User: The target is the sulfur relay protein TusB/DsrH from Spongiibacter.

Target sequence: MTLHILQTRQSLQRALPAIAAEDCLLLLADACYLALSDTLPKSHSVYALTDDAILRGITLPDTISGIDMAEFVELSGQHTHSASW

Starting nanobody, numbered sequentially along the chain: QVQLVESGGGSVQAGGSLRLSCAASGYTSSIQIVGWFRQAPGKEREGVAALFTLISRTYYADSVKGRFTVSLDNAKNTVYLQMNSLKPEDTALYYCAAALKAGNAWDRPDYYDYWGQGTQVTVSA

A model of the two together, with the target as the first chain:
């Protein structure tokens, strides 16, 4: 189970071939703008760092769980692998 | 496929305690949120409590906060609802539910993918 950490709008395109069925996505920084588009995989859980979304004026949809830094650390620890894109 | 089986329901006097169990089986590694719901006769199903399986976040309805505690035993694939200081108003059929996707709508039944059959809790005055 891999946590895919997306940091830019282009990160999703690079990560897509590596996303397996049990994997989760985390939106950081400018990747939070992906929450406004219809490009995220609907079959996977998507998290976003709440502070990064707030700084960009983004209201996260109900389908994305906003998390804080402590929860990010917990989420990373529950995955056997993490990958940054 | 995920199957959920509730147990631990019963009758107690007001002020008493019960612990409900929700045993999950099948493809349980994909579960992101487990929620407890209840439905009293003539009322709509309402969210009671929920937890995320991958982070330490829990939610409670205001009516149960401080009295109910939700917890997870990963080794047994079981979620518990500890219900203390029970009131007659807590009388209901209690359901557990599992969502395969994380989200913010913990108390909305339509965000949950799998449901148990329910266990009855009756609290007498």
């Amino acid at each position: 189970m891999t946590l895919h950490i997306l940091q830019t709008r282009q990160s999703l395109q690079r990560a897509l071939p590596a996303i397996a069925a049990e994997d989760c996505l985390l939106l950081l920084a400018d990747a939070c703008y992906l929450a406004l588009s219809d490009t995220l995989p609907k079959s996977h859980s998507v998290y976003a760092l709440t502070d990064d979304a707030i700084l960009r004026g983004i209201t996260l949809p109900d389908t994305i769980s906003g998390i804080d830094m402590a929860e990010f650390v917990e989420l990373s620890g529950q995955h056997t692998h993490s990958a940054s894109w | 496929q995920v199957q959920l089986v509730e147990s631990g329901g019963g009758s107690v006097q007001a002020g008493g305690s019960l612990r409900l169990s929700c045993a999950a089986s099948g493809y349980t590694s994909s579960i992101q949120i487990v929620g407890w719901f209840r439905q009293a006769p003539g009322k709509e199903r309402e969210g009671v409590a929920a937890l995320f399986t991958l982070i330490s976040r829990t939610y409670y309805a205001d009516s149960v906060k401080g009295r109910f505690t939700v917890s997870l035993d990963n080794a047994k694939n079981t979620v518990y609802l500890q219900m203390n200081s029970l009131k007659p108003e807590d009388t209901a059929l209690y359901y557990c539910a599992a969502a395969l996707k994380a989200g913010n709508a913990w108390d909305r039944p339509d965000y949950y993918d799998y449901w148990g059959q329910g266990t009855q809790v009756t609290v007498s005055a």

All structures and outcomes here are predictions, not laboratory measurements.

What happens when the binder gets K to S at position 101, G to Q at 103 and N to W at 104?

Reply: This step is computed to be unfavorable. These CDR3 positions lose their hydrogen bonds to target K42, S65, D62 and I64. W104 rests against D62 instead, apparently a poor substitute. The starting sequence remains the working design.

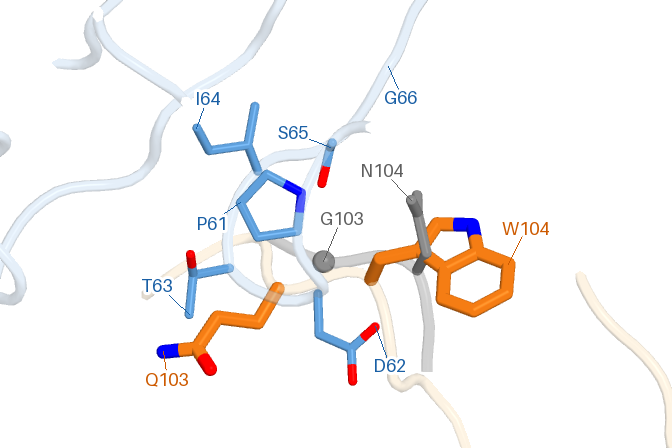
G to Q at position 103 and N to W at 104 near target D62 and S65, with old side chains gray, new ones orange and target residues blue. In every panel, a dashed line is a polar contact in that particular model; some don't hold up in repeat predictions, and the text doesn't count them.

User: What about R to L at position 57 and A to L at 102?

Reply: The variant is expected to be a much weaker binder, and it has no reliable placement. Leucine cannot reproduce R57's salt bridge to target E71, and it may crowd the spot where A102 meets target Y47.

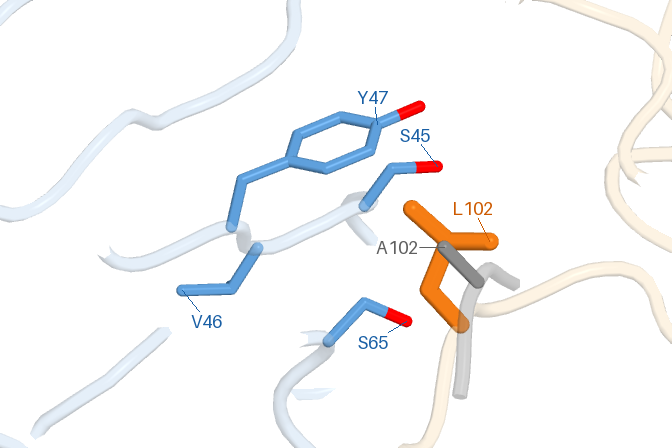
A to L at position 102, beside target S45 and Y47.

User: And I to V at position 55, R to N at 57 and G to P at 103?

Reply: That is computed to be strongly unfavorable, leaving the binding arrangement uncertain. Valine offers less surface to target E71 and L75, asparagine lacks arginine's charge, and proline restricts a backbone that bonds to target S65. Any of these could contribute.

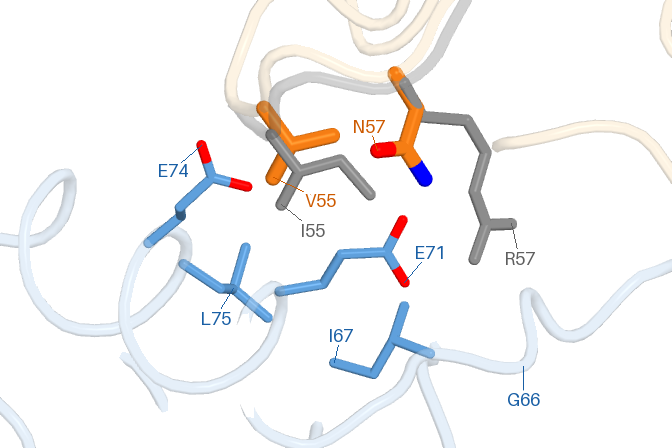
I to V at position 55 and R to N at 57, overlaid on the earlier pose near target E71 and L75.

User: How do F to G at position 52 and L to G at 54 fare?

Reply: This design is predicted to bind far more weakly, with no dependable docking position. F52 normally lies against target Y47 and S65, and L54 against target M1, L75 and Q78. Two glycines remove that hydrophobic surface and may loosen CDR2.

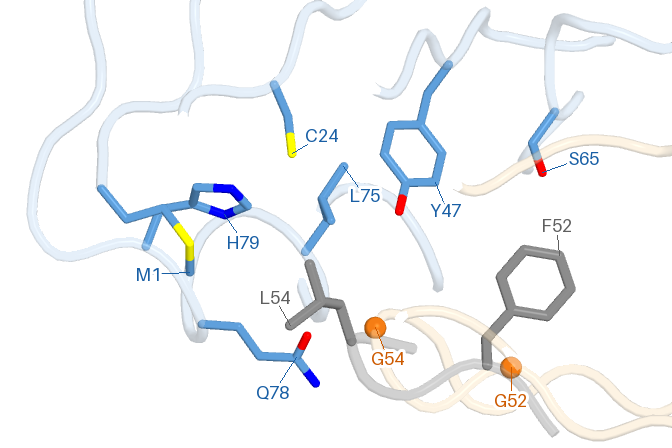
F to G at position 52 and L to G at 54, near target Y47, L75 and Q78.

User: What of L to R at position 54 with I to V at 55?

Reply: A weaker binder is expected. R54 hydrogen-bonds to target H79 but leaves L75 and Q78. V55 still meets target E71 and L75, while binder F52 loses its packing. The new polar bond seems not to repay these losses.

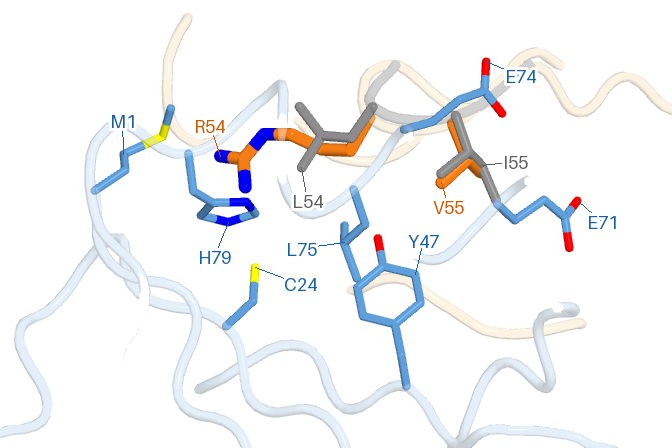
L to R at position 54 and I to V at 55, near target L75 and H79.

User: And Y to R at position 27, R to Y at 57 and A to L at 102?

Reply: Together they are computed to be very unfavorable, and no trustworthy complex emerges. The side chains that bond to target E22 and E71 are replaced, and position 102 gains bulk, so the cause cannot be isolated.

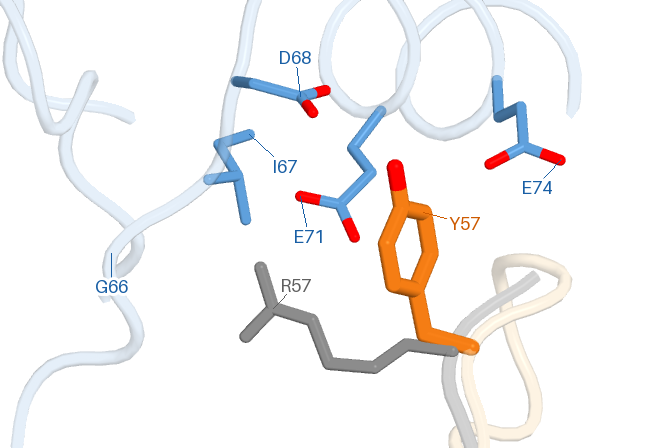
R to Y at position 57, superimposed on the earlier pose near target G66 and E71.

User: What do S to N at position 29 and S to T at 56 do?

Reply: Predicted binding is essentially unchanged, so the working design stays. Position 29 only grazes the target either way. Threonine retains serine's hydroxyl, and the backbone and side-chain hydrogen bonds to target E74 persist.

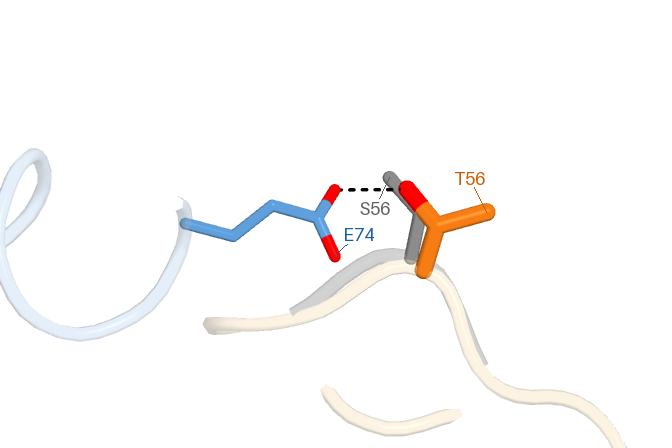
S to T at position 56, beside target E74.

User: How about Q to H at position 32 and R to K at 57?

Reply: This variant is predicted to bind more tightly and becomes the working design. K57 keeps the bond to target G66's backbone and the E71 salt bridge, and now also packs against E71. Binder I55 gains contact with target E74, while H32 gives up glutamine's hydrogen bond to target Y47. Lysine may fit the acidic helix better, though neither replacement is tested alone.

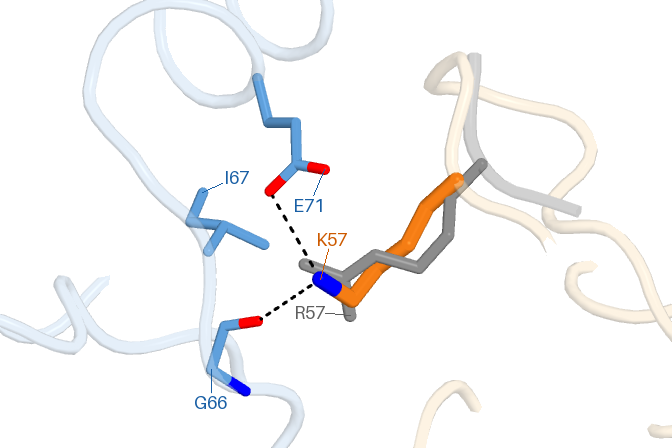
R to K at position 57, near target G66 and E71.

User: What does A to N at position 102 do?

Reply: The replacement is computed to be unfavorable. Asparagine keeps alanine's contacts and adds hydrogen bonds to target S45, V46 and S65, so the contacts do not explain the result. Stripping water from the larger, polar side chain might be costly.

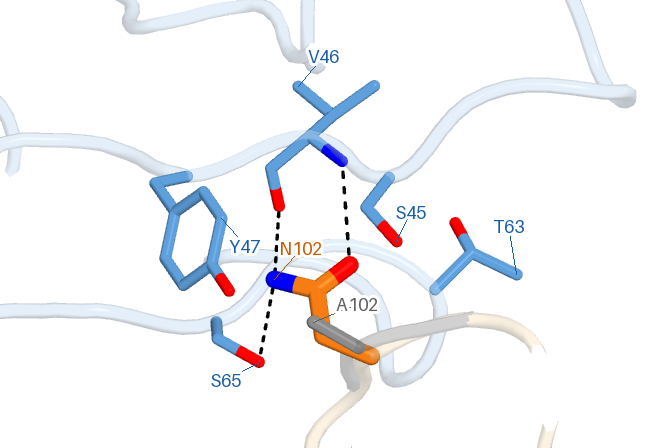
A to N at position 102, among target S45, V46, Y47 and S65.

User: And F to G at position 52 alone?

Reply: It is expected to give a weaker binder. The ring's packing against target Y47 and S65 disappears, as does binder G103's backbone bond to S65. A new bond from binder A105 to target D62 apparently does not compensate.

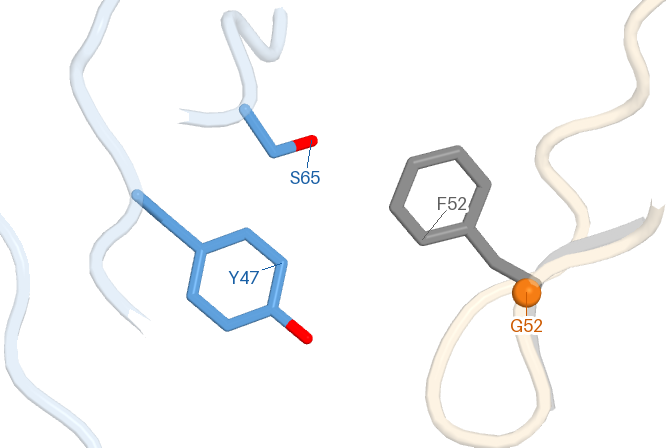
F to G at position 52, beside target Y47 and S65.

User: What about K to R at position 57, K to I at 101 and G to P at 103?

Reply: This combination is predicted to bind more weakly. R57 keeps the salt bridge to target E71 but not the packing, I101 loses the bond to target K42's backbone, and P103 loses the bond to target S65. Binder R108's salt bridge with target D62 also goes.

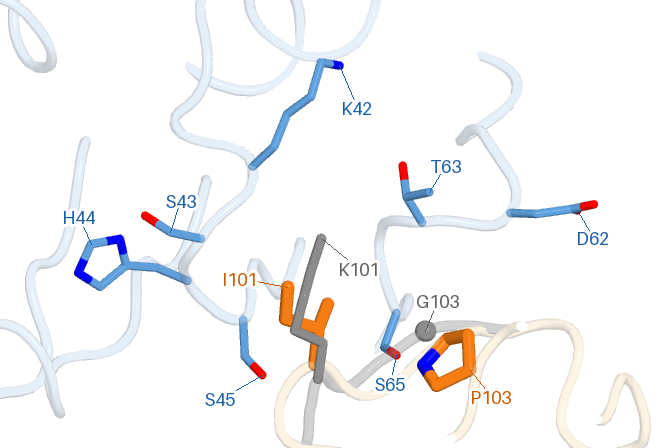
K to I at position 101 and G to P at 103, near target K42, D62 and S65.

User: And F to L at position 52, L to F at 54 and K to N at 101?

Reply: A much weaker binder is expected. L52 only brushes target Y47 and S65, and F54 meets target M1 and Q78 but loses L75. N101, probably too short, lacks lysine's bond to target K42.

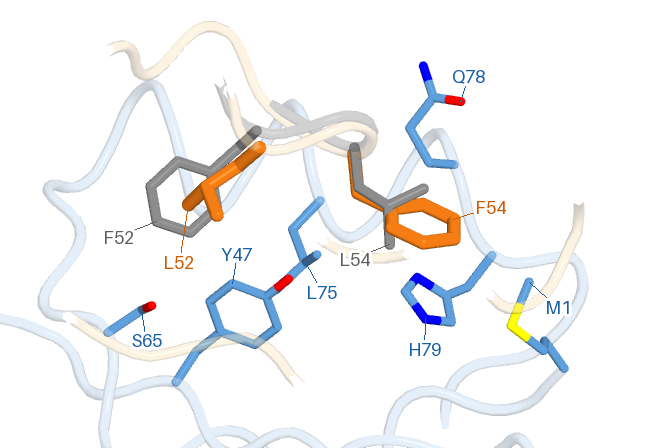
F to L at position 52 and L to F at 54, near target M1, Y47 and L75.

User: How does G to N at position 103 fare?

Reply: It is computed to be favorable and joins the working design. N103 merely skims target residues 62 to 65 and loses glycine's bond to S65, while binder N104 loses its bond to target I64. However, binder Y27 now packs against target E22, and A105 against target D62. The benefit may be indirect, through loop shape.

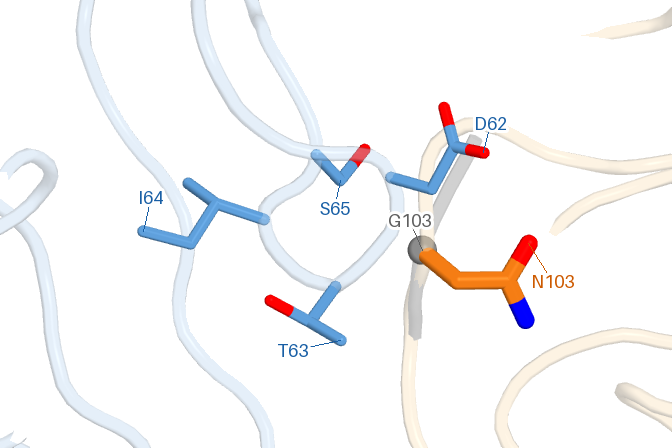
G to N at position 103, alongside target D62 through S65.

User: What about L to H at position 54?

Reply: The variant is predicted to bind more weakly. Histidine keeps contact with target Q78 but loses L75, and binder K101 slips off target S43. Like arginine and phenylalanine, histidine seems to suit nonpolar L75 less well than leucine does.

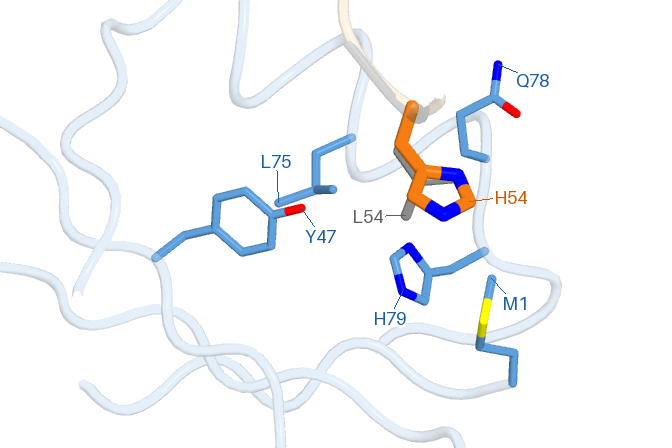
L to H at position 54, near target L75 and Q78.

User: And I to V at position 55, N to Y at 104 and Y to F at 111?

Reply: This step is computed to be strongly unfavorable. V55 no longer reaches target E74, F111 leaves target D62, and binder Y27 stops packing against target E22. Y104 preserves the D62 contacts. These modest losses do not clearly explain so large a drop.

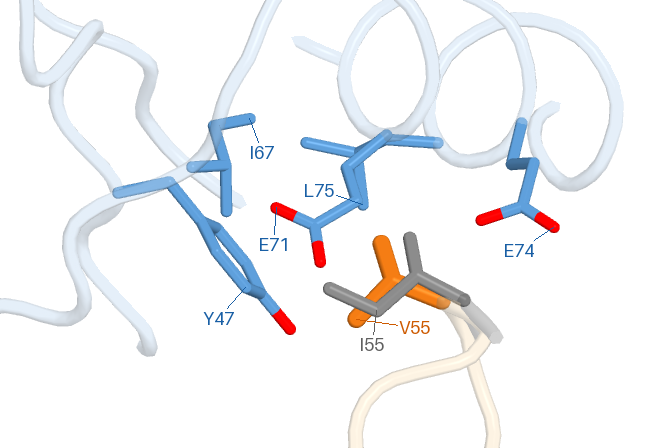
I to V at position 55, near target E71, E74 and L75.

User: What happens with F to A at position 52, S to A at 56 and K to R at 101?

Reply: The result is expected to be a stronger binder and becomes the working design. A52 has no stable contact, but binder I55 now reaches target Y47 and I67 instead of E74, perhaps using the vacated space. A56 trades hydrogen bonds to target E74 for packing, and R101 preserves lysine's contacts. Binder N104 regains its bond to target I64, while Y27 loses target E22. No single replacement can take the credit.

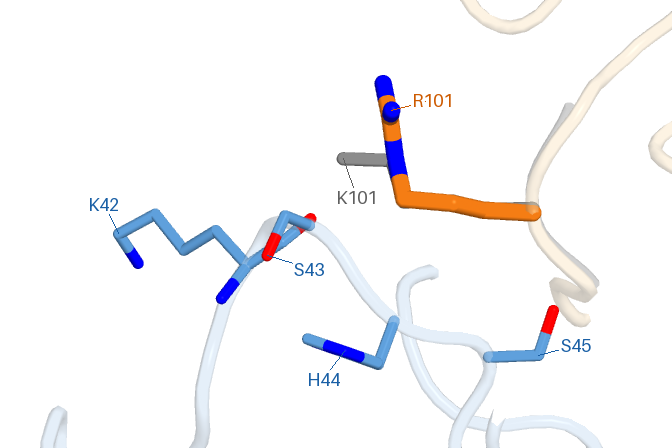
K to R at position 101, beside target K42, S43 and H44.

User: How about L to V at position 54, A to P at 56 and N to D at 104?

Reply: That design is predicted to bind far more weakly and cannot be placed reliably. Valine may fall short of target L75, proline may distort CDR2 beside target E74, and aspartate could repel target D62.

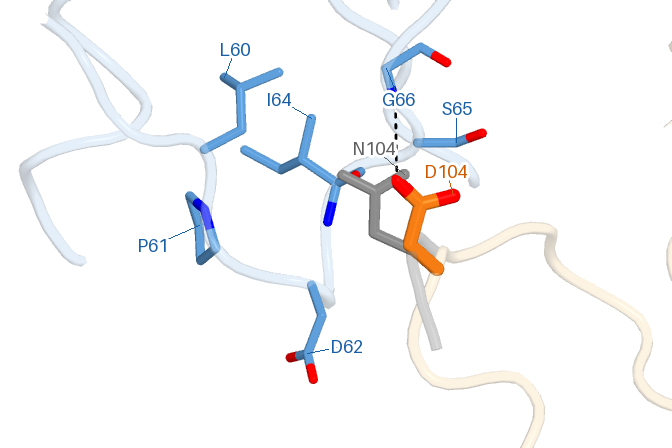
N to D at position 104, near target D62, I64 and G66.

User: Which design is best overall?

Reply: The working design is expected to be a far stronger binder than the start, with a confidently modelled interface. It carries the new residues H32, A52, A56, K57, R101 and N103.

Final sequence: QVQLVESGGGSVQAGGSLRLSCAASGYTSSIHIVGWFRQAPGKEREGVAALATLIAKTYYADSVKGRFTVSLDNAKNTVYLQMNSLKPEDTALYYCAAALRANNAWDRPDYYDYWGQGTQVTVSA

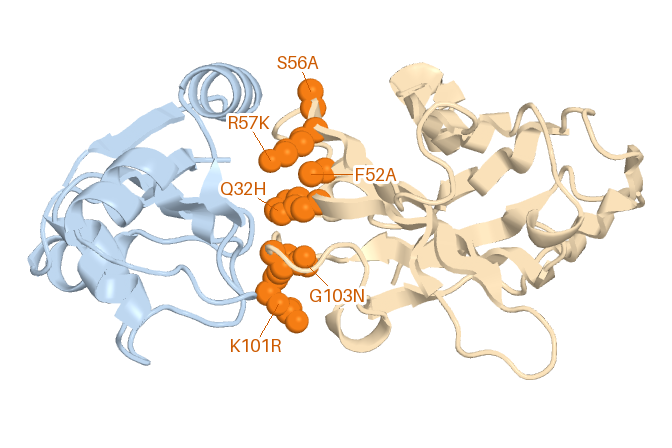
The final complex, with the target pale blue, the binder pale orange and side chains that differ from the start as orange spheres.

User: What does this target want from a binder?

Reply: Against the target's helix, the predictions favor aliphatic side chains beside a positive charge: binder L54 on target L75 and Q78, I55 on target Y47, I67, E71 and L75, and K57 paired with E71.

In CDR3, they favor a long basic residue at 101 to reach target K42's backbone, small A102 against target S45 and Y47, and asparagine over glycine at 103. Neutral N104 bonds to the backbone of target D62, I64 and G66, while binder A105, R108 and Y111 surround D62.

They disfavor polar or aromatic residues at 54, larger ones at 102, and glycine at 52, although alanine there is tolerated in combination. Losing the charge at 57, valine at 55, proline at 56 or 103, and replacing N104 also look unfavorable, but that evidence comes only from combined replacements.